# Design review: a three-helix minibinder on a YHS domain protein

## The target and its site

The target is a YHS domain-containing protein from Rhodobacterales, and the sequence used here may be one domain of it. Every structure and every binding effect described below was computed, and none has been measured at the bench.

Target sequence: MKHLILGAVCALAMAFGSTTVQAADDYTDHVVNSTSRGLAMDGFDPVAYFVEGKPAKGNQAFRADHKGRTWLFASTKNRNTFLAAPDSYAPQNNGWCAWAVAHGYAAEVDFIDGWFIAEDKLYVTWSADVKERFLKDKDALLAQSQANWDNVHAGLQDGSVKFVAHSQRPNLGFIHPQQLPES

The site combines two kinds of surface. One is a helical patch with charged residues, D129, E132, R133 and K136, beside W99, H103 and V130. The other is a set of loops rich in aromatic, aliphatic and proline side chains: Y105, W126, F163, V164, P170, L172, I175, P177, L180 and P181. Q168 and R169 lie close to the loop surface and add polar groups.

## The starting interface

The binder is a 66-residue, three-helix protein.

Starting design: MSEFKAFVEIMWHLMLVGTPQPTKLLRKELKEFKKFVKENWDKLSEENRKIAEKIIKLAEEFLKKN

Helix 1 supplied most of the modelled contacts. Near its start, S2 hydrogen-bonded to D129 and E3 formed a salt bridge with K136. Farther along, I10 sat against W99 and R133, H13 met Y105, W126 and V164, and L16 lay on V164 and Q168. E9 was in a mixed position: it hydrogen-bonded to S127 and paired with R169, but its negative charge was close to that of D129. From helix 2, L25 covered W99 and H103, while E29 and E32 both formed salt bridges with R133. Helix 3 contributed little beyond I51 against L172.

## Helix 1 over V164 and Q168

Step 1 made two swaps, L16→Q/E29→K. The pair was strongly disfavored by the calculation, so the starting design was kept. L16 had rested on the target's V164 and Q168, and E29 had paired with R133. The model gave no reliable placement for the new pair, so its contacts cannot be read. A likely factor is charge, since K29 would put a positive group near the positive R133, but the two swaps were not separated.

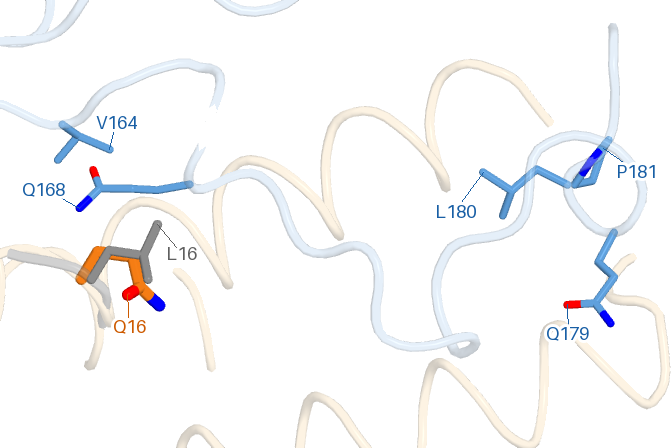
Close-up of L16→Q with target residues V164, Q168, Q179, L180 and P181; the old side chain is gray, the new one orange and the target blue. Here and below, any dashes link polar atoms that lie close in one sampled model; only those that persist from model to model count as bonds in the text.

Step 2 combined E9→M/L14→W/E29→D/F62→Y. The set was predicted to be very harmful, and the starting design stayed in place. Before the swaps, E9 touched W126, S127 and R169, L14 covered Y105, and E29 held R133; F62, on helix 3, had no steady target contact. Again the pose was too uncertain to interpret. M9 cannot replace the charge or hydrogen bonding of E9, which may have contributed, but no single swap can be blamed.

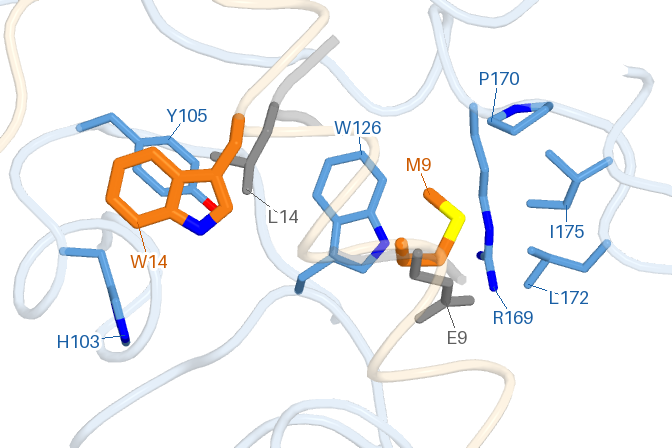
Close-up of E9→M and L14→W with target residues H103, Y105, W126, R169, P170, L172 and I175.

Step 3 made one swap, L16→V. It was favored by the calculation and became the best design so far. V16 kept its contact with V164 and gave up the one with Q168, which W12 took over as the binder shifted. I51 lost L172 in the same move. A smaller hydrophobic side chain probably suited this spot better, though the shift in pose means that size may not be the whole reason.

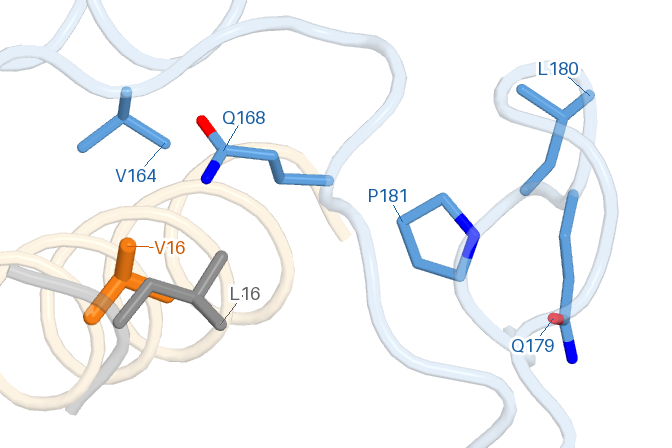
Close-up of L16→V with target residues V164, Q168, Q179, L180 and P181.

## R133 and the polar side of helix 1

Step 4 tested F7→Y/F62→Y. The predicted effect was roughly neutral, and the best design so far did not change. F7, on helix 1, had only grazed R133; Y7 made fuller contact with it. F62 had no steady target contact as either residue. E32 gained a salt bridge with R133, but W12 lost Q168 and R169. Those gains and losses may have offset each other.

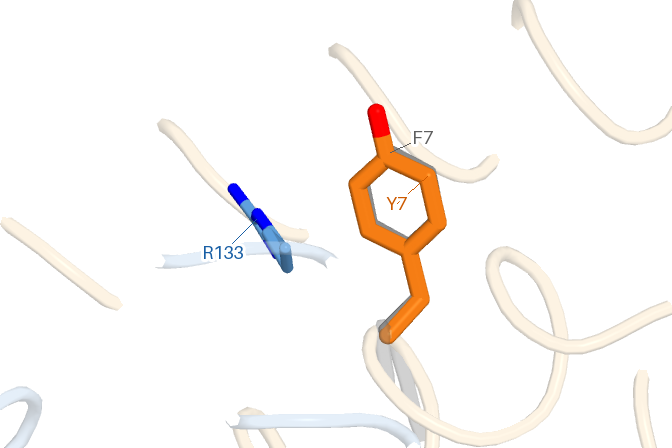
Close-up of F7→Y with target residue R133.

Step 5 paired S2→K with H13→I, both on helix 1. The result was much less likely to bind, by the model, and was not carried forward. S2 had hydrogen-bonded to D129 and E132, whereas K2 made only slight contact with them. I13 still lay against Y105, W126 and V164 but lost the hydrogen bond to Y105. The loss of polar contacts at both positions is a plausible cause, and the pair does not show which mattered more.

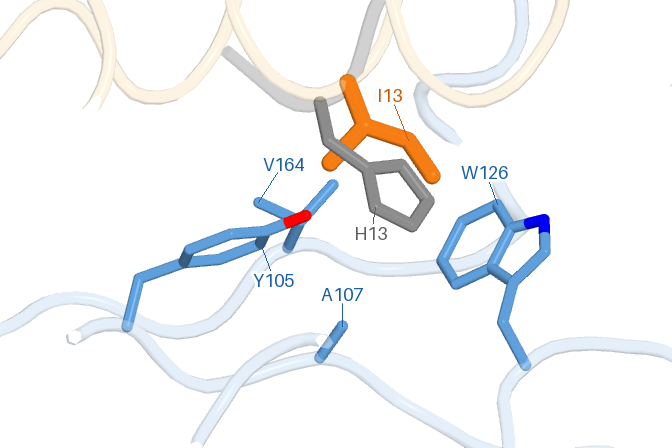
Close-up of H13→I with target residues Y105, A107, W126 and V164.

## Helix 3 and the loop surface

Step 6 made the swaps T19→W/I51→V. Together they were disfavored by the calculation, so the best design so far stayed as it was. T19, in the loop after helix 1, had made only marginal contact with K162, and W19 found no steady partner. On helix 3, V51 kept the contact with F174 that I51 had made. E32 also gained a salt bridge with R133. These contacts do not explain the drop.

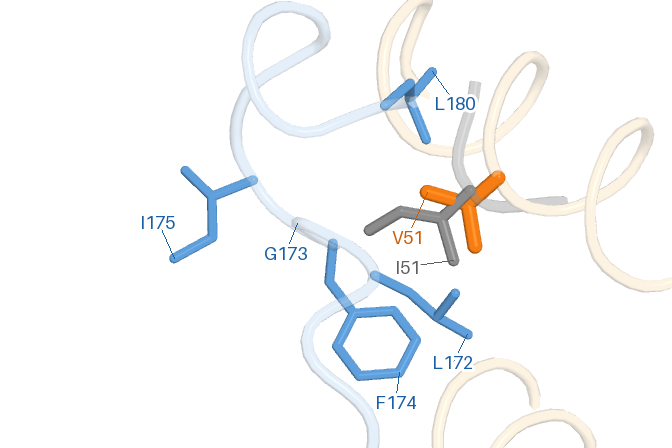
Close-up of I51→V with target residues L172, G173, F174, I175 and L180.

Step 7 joined H13→Q/V17→I on helix 1 with I55→M/L58→V on helix 3. The set was predicted to be helpful and became the best design so far. Q13 preserved everything H13 had done, including the hydrogen bond to Y105. I17 kept Y105 and K162 and added F163 and V164. M55 reached F174, and V58 moved from L172 to F174. The larger hydrophobic side chain at position 17 may have helped, but the pose shifted and the four swaps were never tested apart.

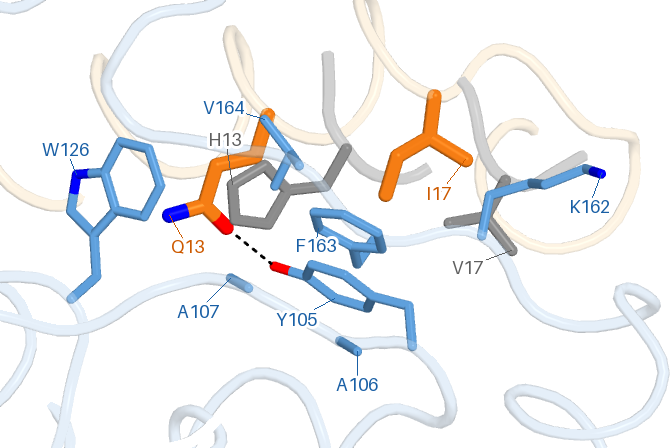
Close-up of H13→Q and V17→I with target residues Y105, A106, A107, W126, K162, F163 and V164.

## The charged patch and its aromatic neighbors

Step 8 returned to F7→Y, this time alone. The calculation saw essentially no difference, and the swap was not kept. Both F7 and Y7 lay against R133, and the only noted loss was A6's contact with V130. An aromatic ring was present either way, which fits the flat result.

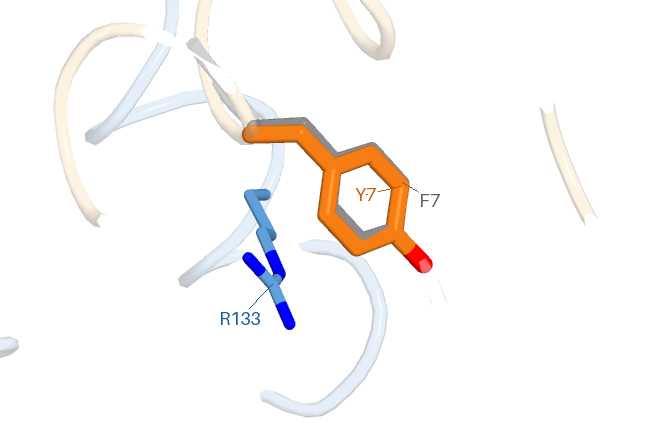
Close-up of F7→Y with target residue R133.

Step 9 was the single swap L25→K on helix 2. It was less likely to bind, by the model, and the best design so far held. L25 had covered H103 and Y105; K25 stayed on H103 but lost Y105. A charged side chain is probably a poorer match than leucine for the aromatic Y105.

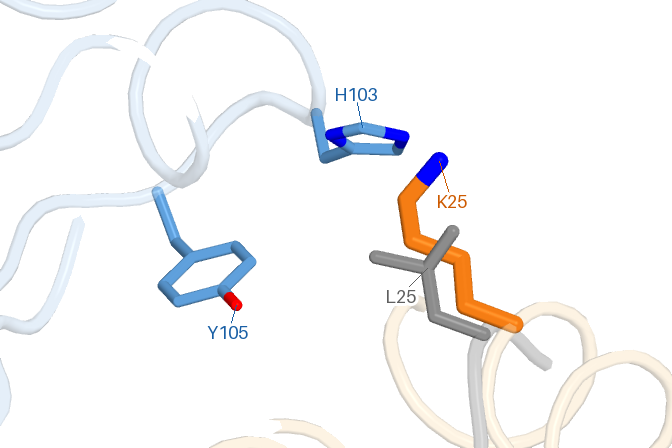
Close-up of L25→K with target residues H103 and Y105.

Step 10 tried E9→Q alone. The predicted effect was close to nil, and the swap was set aside. E9 had touched W126 and P177 and hydrogen-bonded to S127, with its negative charge near D129. Q9 kept those contacts and added a hydrogen bond to D129. Removing the like charge looks sensible, yet it brought no clear predicted gain by itself.

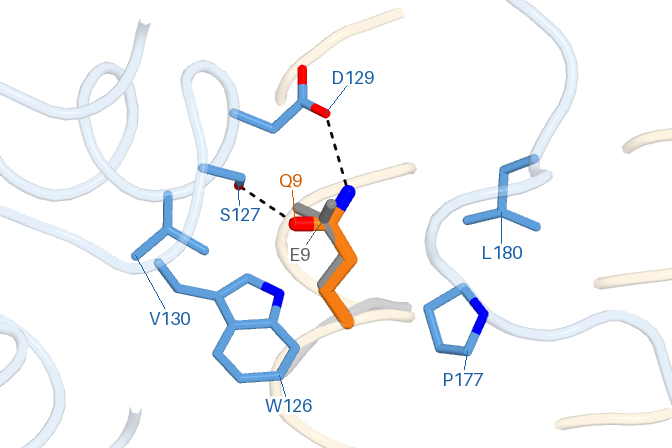
Close-up of E9→Q with target residues W126, S127, D129, V130, P177 and L180.

Step 11 replaced the helix 2 acid with an aromatic residue, E29→F. It was strongly disfavored by the calculation and was rejected. The salt bridge to R133 disappeared, and F29 settled on W99 and H103 instead. The binder also shifted, costing K5 and V8 several contacts. Losing the charge pair with R133 is the likeliest reason, and the new aromatic contacts did not make up for it.

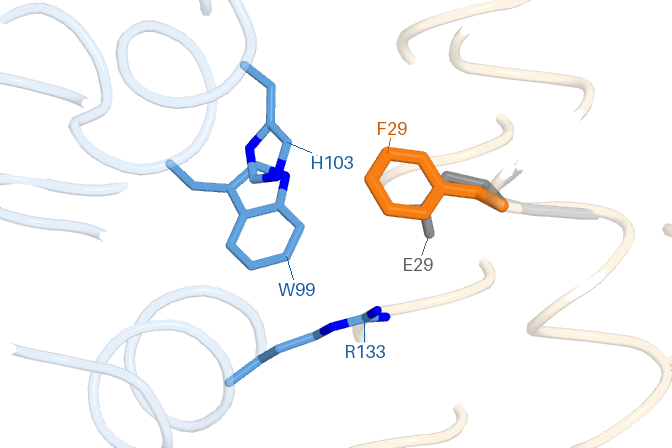
Close-up of E29→F with target residues W99, H103 and R133, with the old binder laid onto the new pose.

## Side-chain size across the three helices

Step 12 brought together V16→Y/L25→M/I51→M/V58→L. The predicted effect was negative, and the best design so far remained. Y16 kept V164 and gained a hydrogen bond to Q168 but lost P170. M25 lost Y105, M51 exchanged I175, L180 and P181 for L172, and L58 let go of F174. The larger Y16 may have fitted poorly, but the whole pose moved and the swaps cannot be separated.

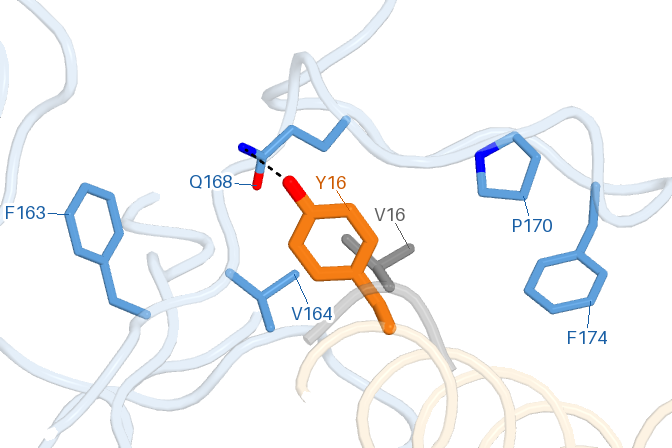
Close-up of V16→Y with target residues F163, V164, Q168, P170 and F174.

Step 13 made the swaps A6→L/V58→I. They were predicted to be very harmful, and neither was carried forward. L6 still lay against D129, V130 and R133, but S2 lost its hydrogen bonds to D129 and E132, and E3 lost its salt bridge with K136. I58 no longer had a steady target contact. The bulk of leucine may have pushed the start of helix 1 away, though the other swap leaves that unproven.

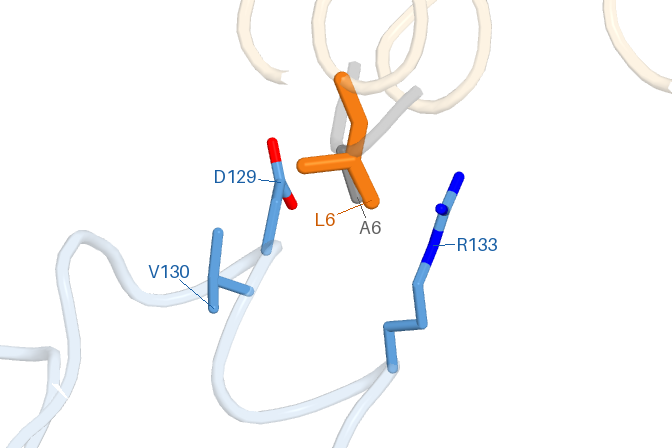
Close-up of A6→L with target residues D129, V130 and R133.

Step 14 combined V8→P on helix 1 with E47→K on helix 3. The pair was much less likely to bind, by the model, and was dropped. V8 had touched L180, while P8 only brushed L172. K47 left P181 and hydrogen-bonded to the backbone of G173. S2 and K5 lost polar contacts as the pose shifted. Proline tends to disrupt a helix, so P8 is the natural suspect, but it was not tested alone.

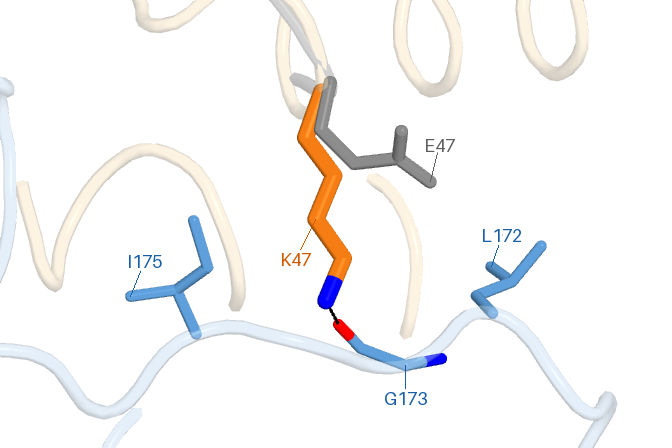
Close-up of E47→K with target residues L172, G173 and I175, with the old binder laid onto the new pose.

## S127, D129 and the start of helix 2

Step 15 paired E9→Q with P22→M. The pair was favored by the calculation and became the best design so far. Q9 again hydrogen-bonded to S127 and D129 and kept W126, though it lost P177. P22, at the start of helix 2, had made no steady target contact, whereas M22 reached Y105. Because E9→Q alone had been neutral, the gain probably depended on M22, either by itself or together with Q9.

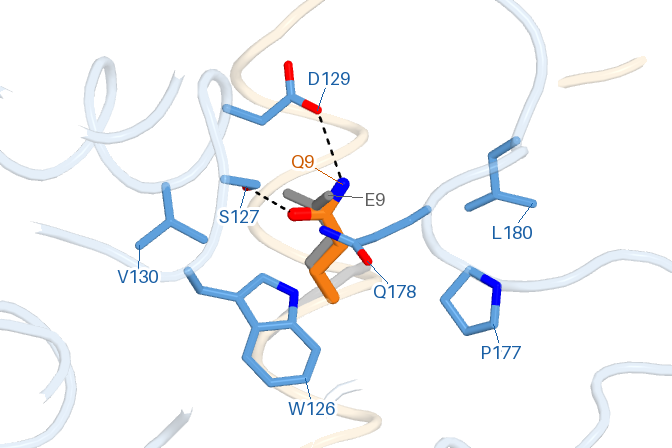
Close-up of E9→Q with target residues W126, S127, D129, V130, P177, Q178 and L180.

## The final interface

The design from step 15 was the overall best, and the model strongly favored it over the starting design. It carried L16→V, H13→Q, V17→I, I55→M, L58→V, E9→Q and P22→M.

Final design: MSEFKAFVQIMWQLMVIGTPQMTKLLRKELKEFKKFVKENWDKLSEENRKIAEKMIKVAEEFLKKN

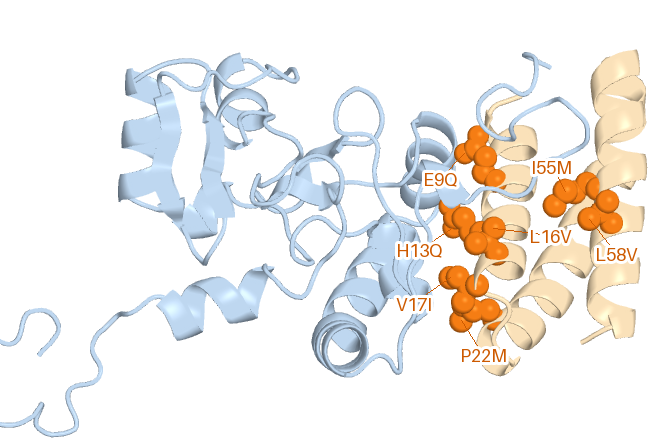
The whole final complex, with the target in pale blue, the binder in pale orange and the side chains that differ from the start shown as orange spheres.

## What this target wants from a binder

The predictions favor a helix 1 that is polar at its start and hydrophobic farther along. S2 and E3 suit D129 and K136, and a small residue at position 6 appears safer than leucine. At position 9, glutamine is a reasonable choice beside S127 and D129, with little predicted effect of its own. Position 13 seems to want a side chain that can hydrogen-bond to Y105, and position 16 a compact hydrophobic one: valine improved on leucine, while glutamine and tyrosine appeared only in sets that did poorly. Isoleucine at 17 and methionine at 22 came with predicted gains, but neither was isolated.

On helix 2, the predictions favor leucine at 25 over lysine, and glutamate at 29 facing R133. Phenylalanine at 29 did badly alone, and the sets with lysine or aspartate there also failed. Helix 3 offers weaker guidance, because its swaps always came with others; valine at 58 was part of a favored set, while leucine and isoleucine later came with losses.

What to avoid, on this evidence, is giving up the R133 salt bridge for aromatic contact, placing a charge against Y105 from position 25, and, more tentatively, putting proline within helix 1.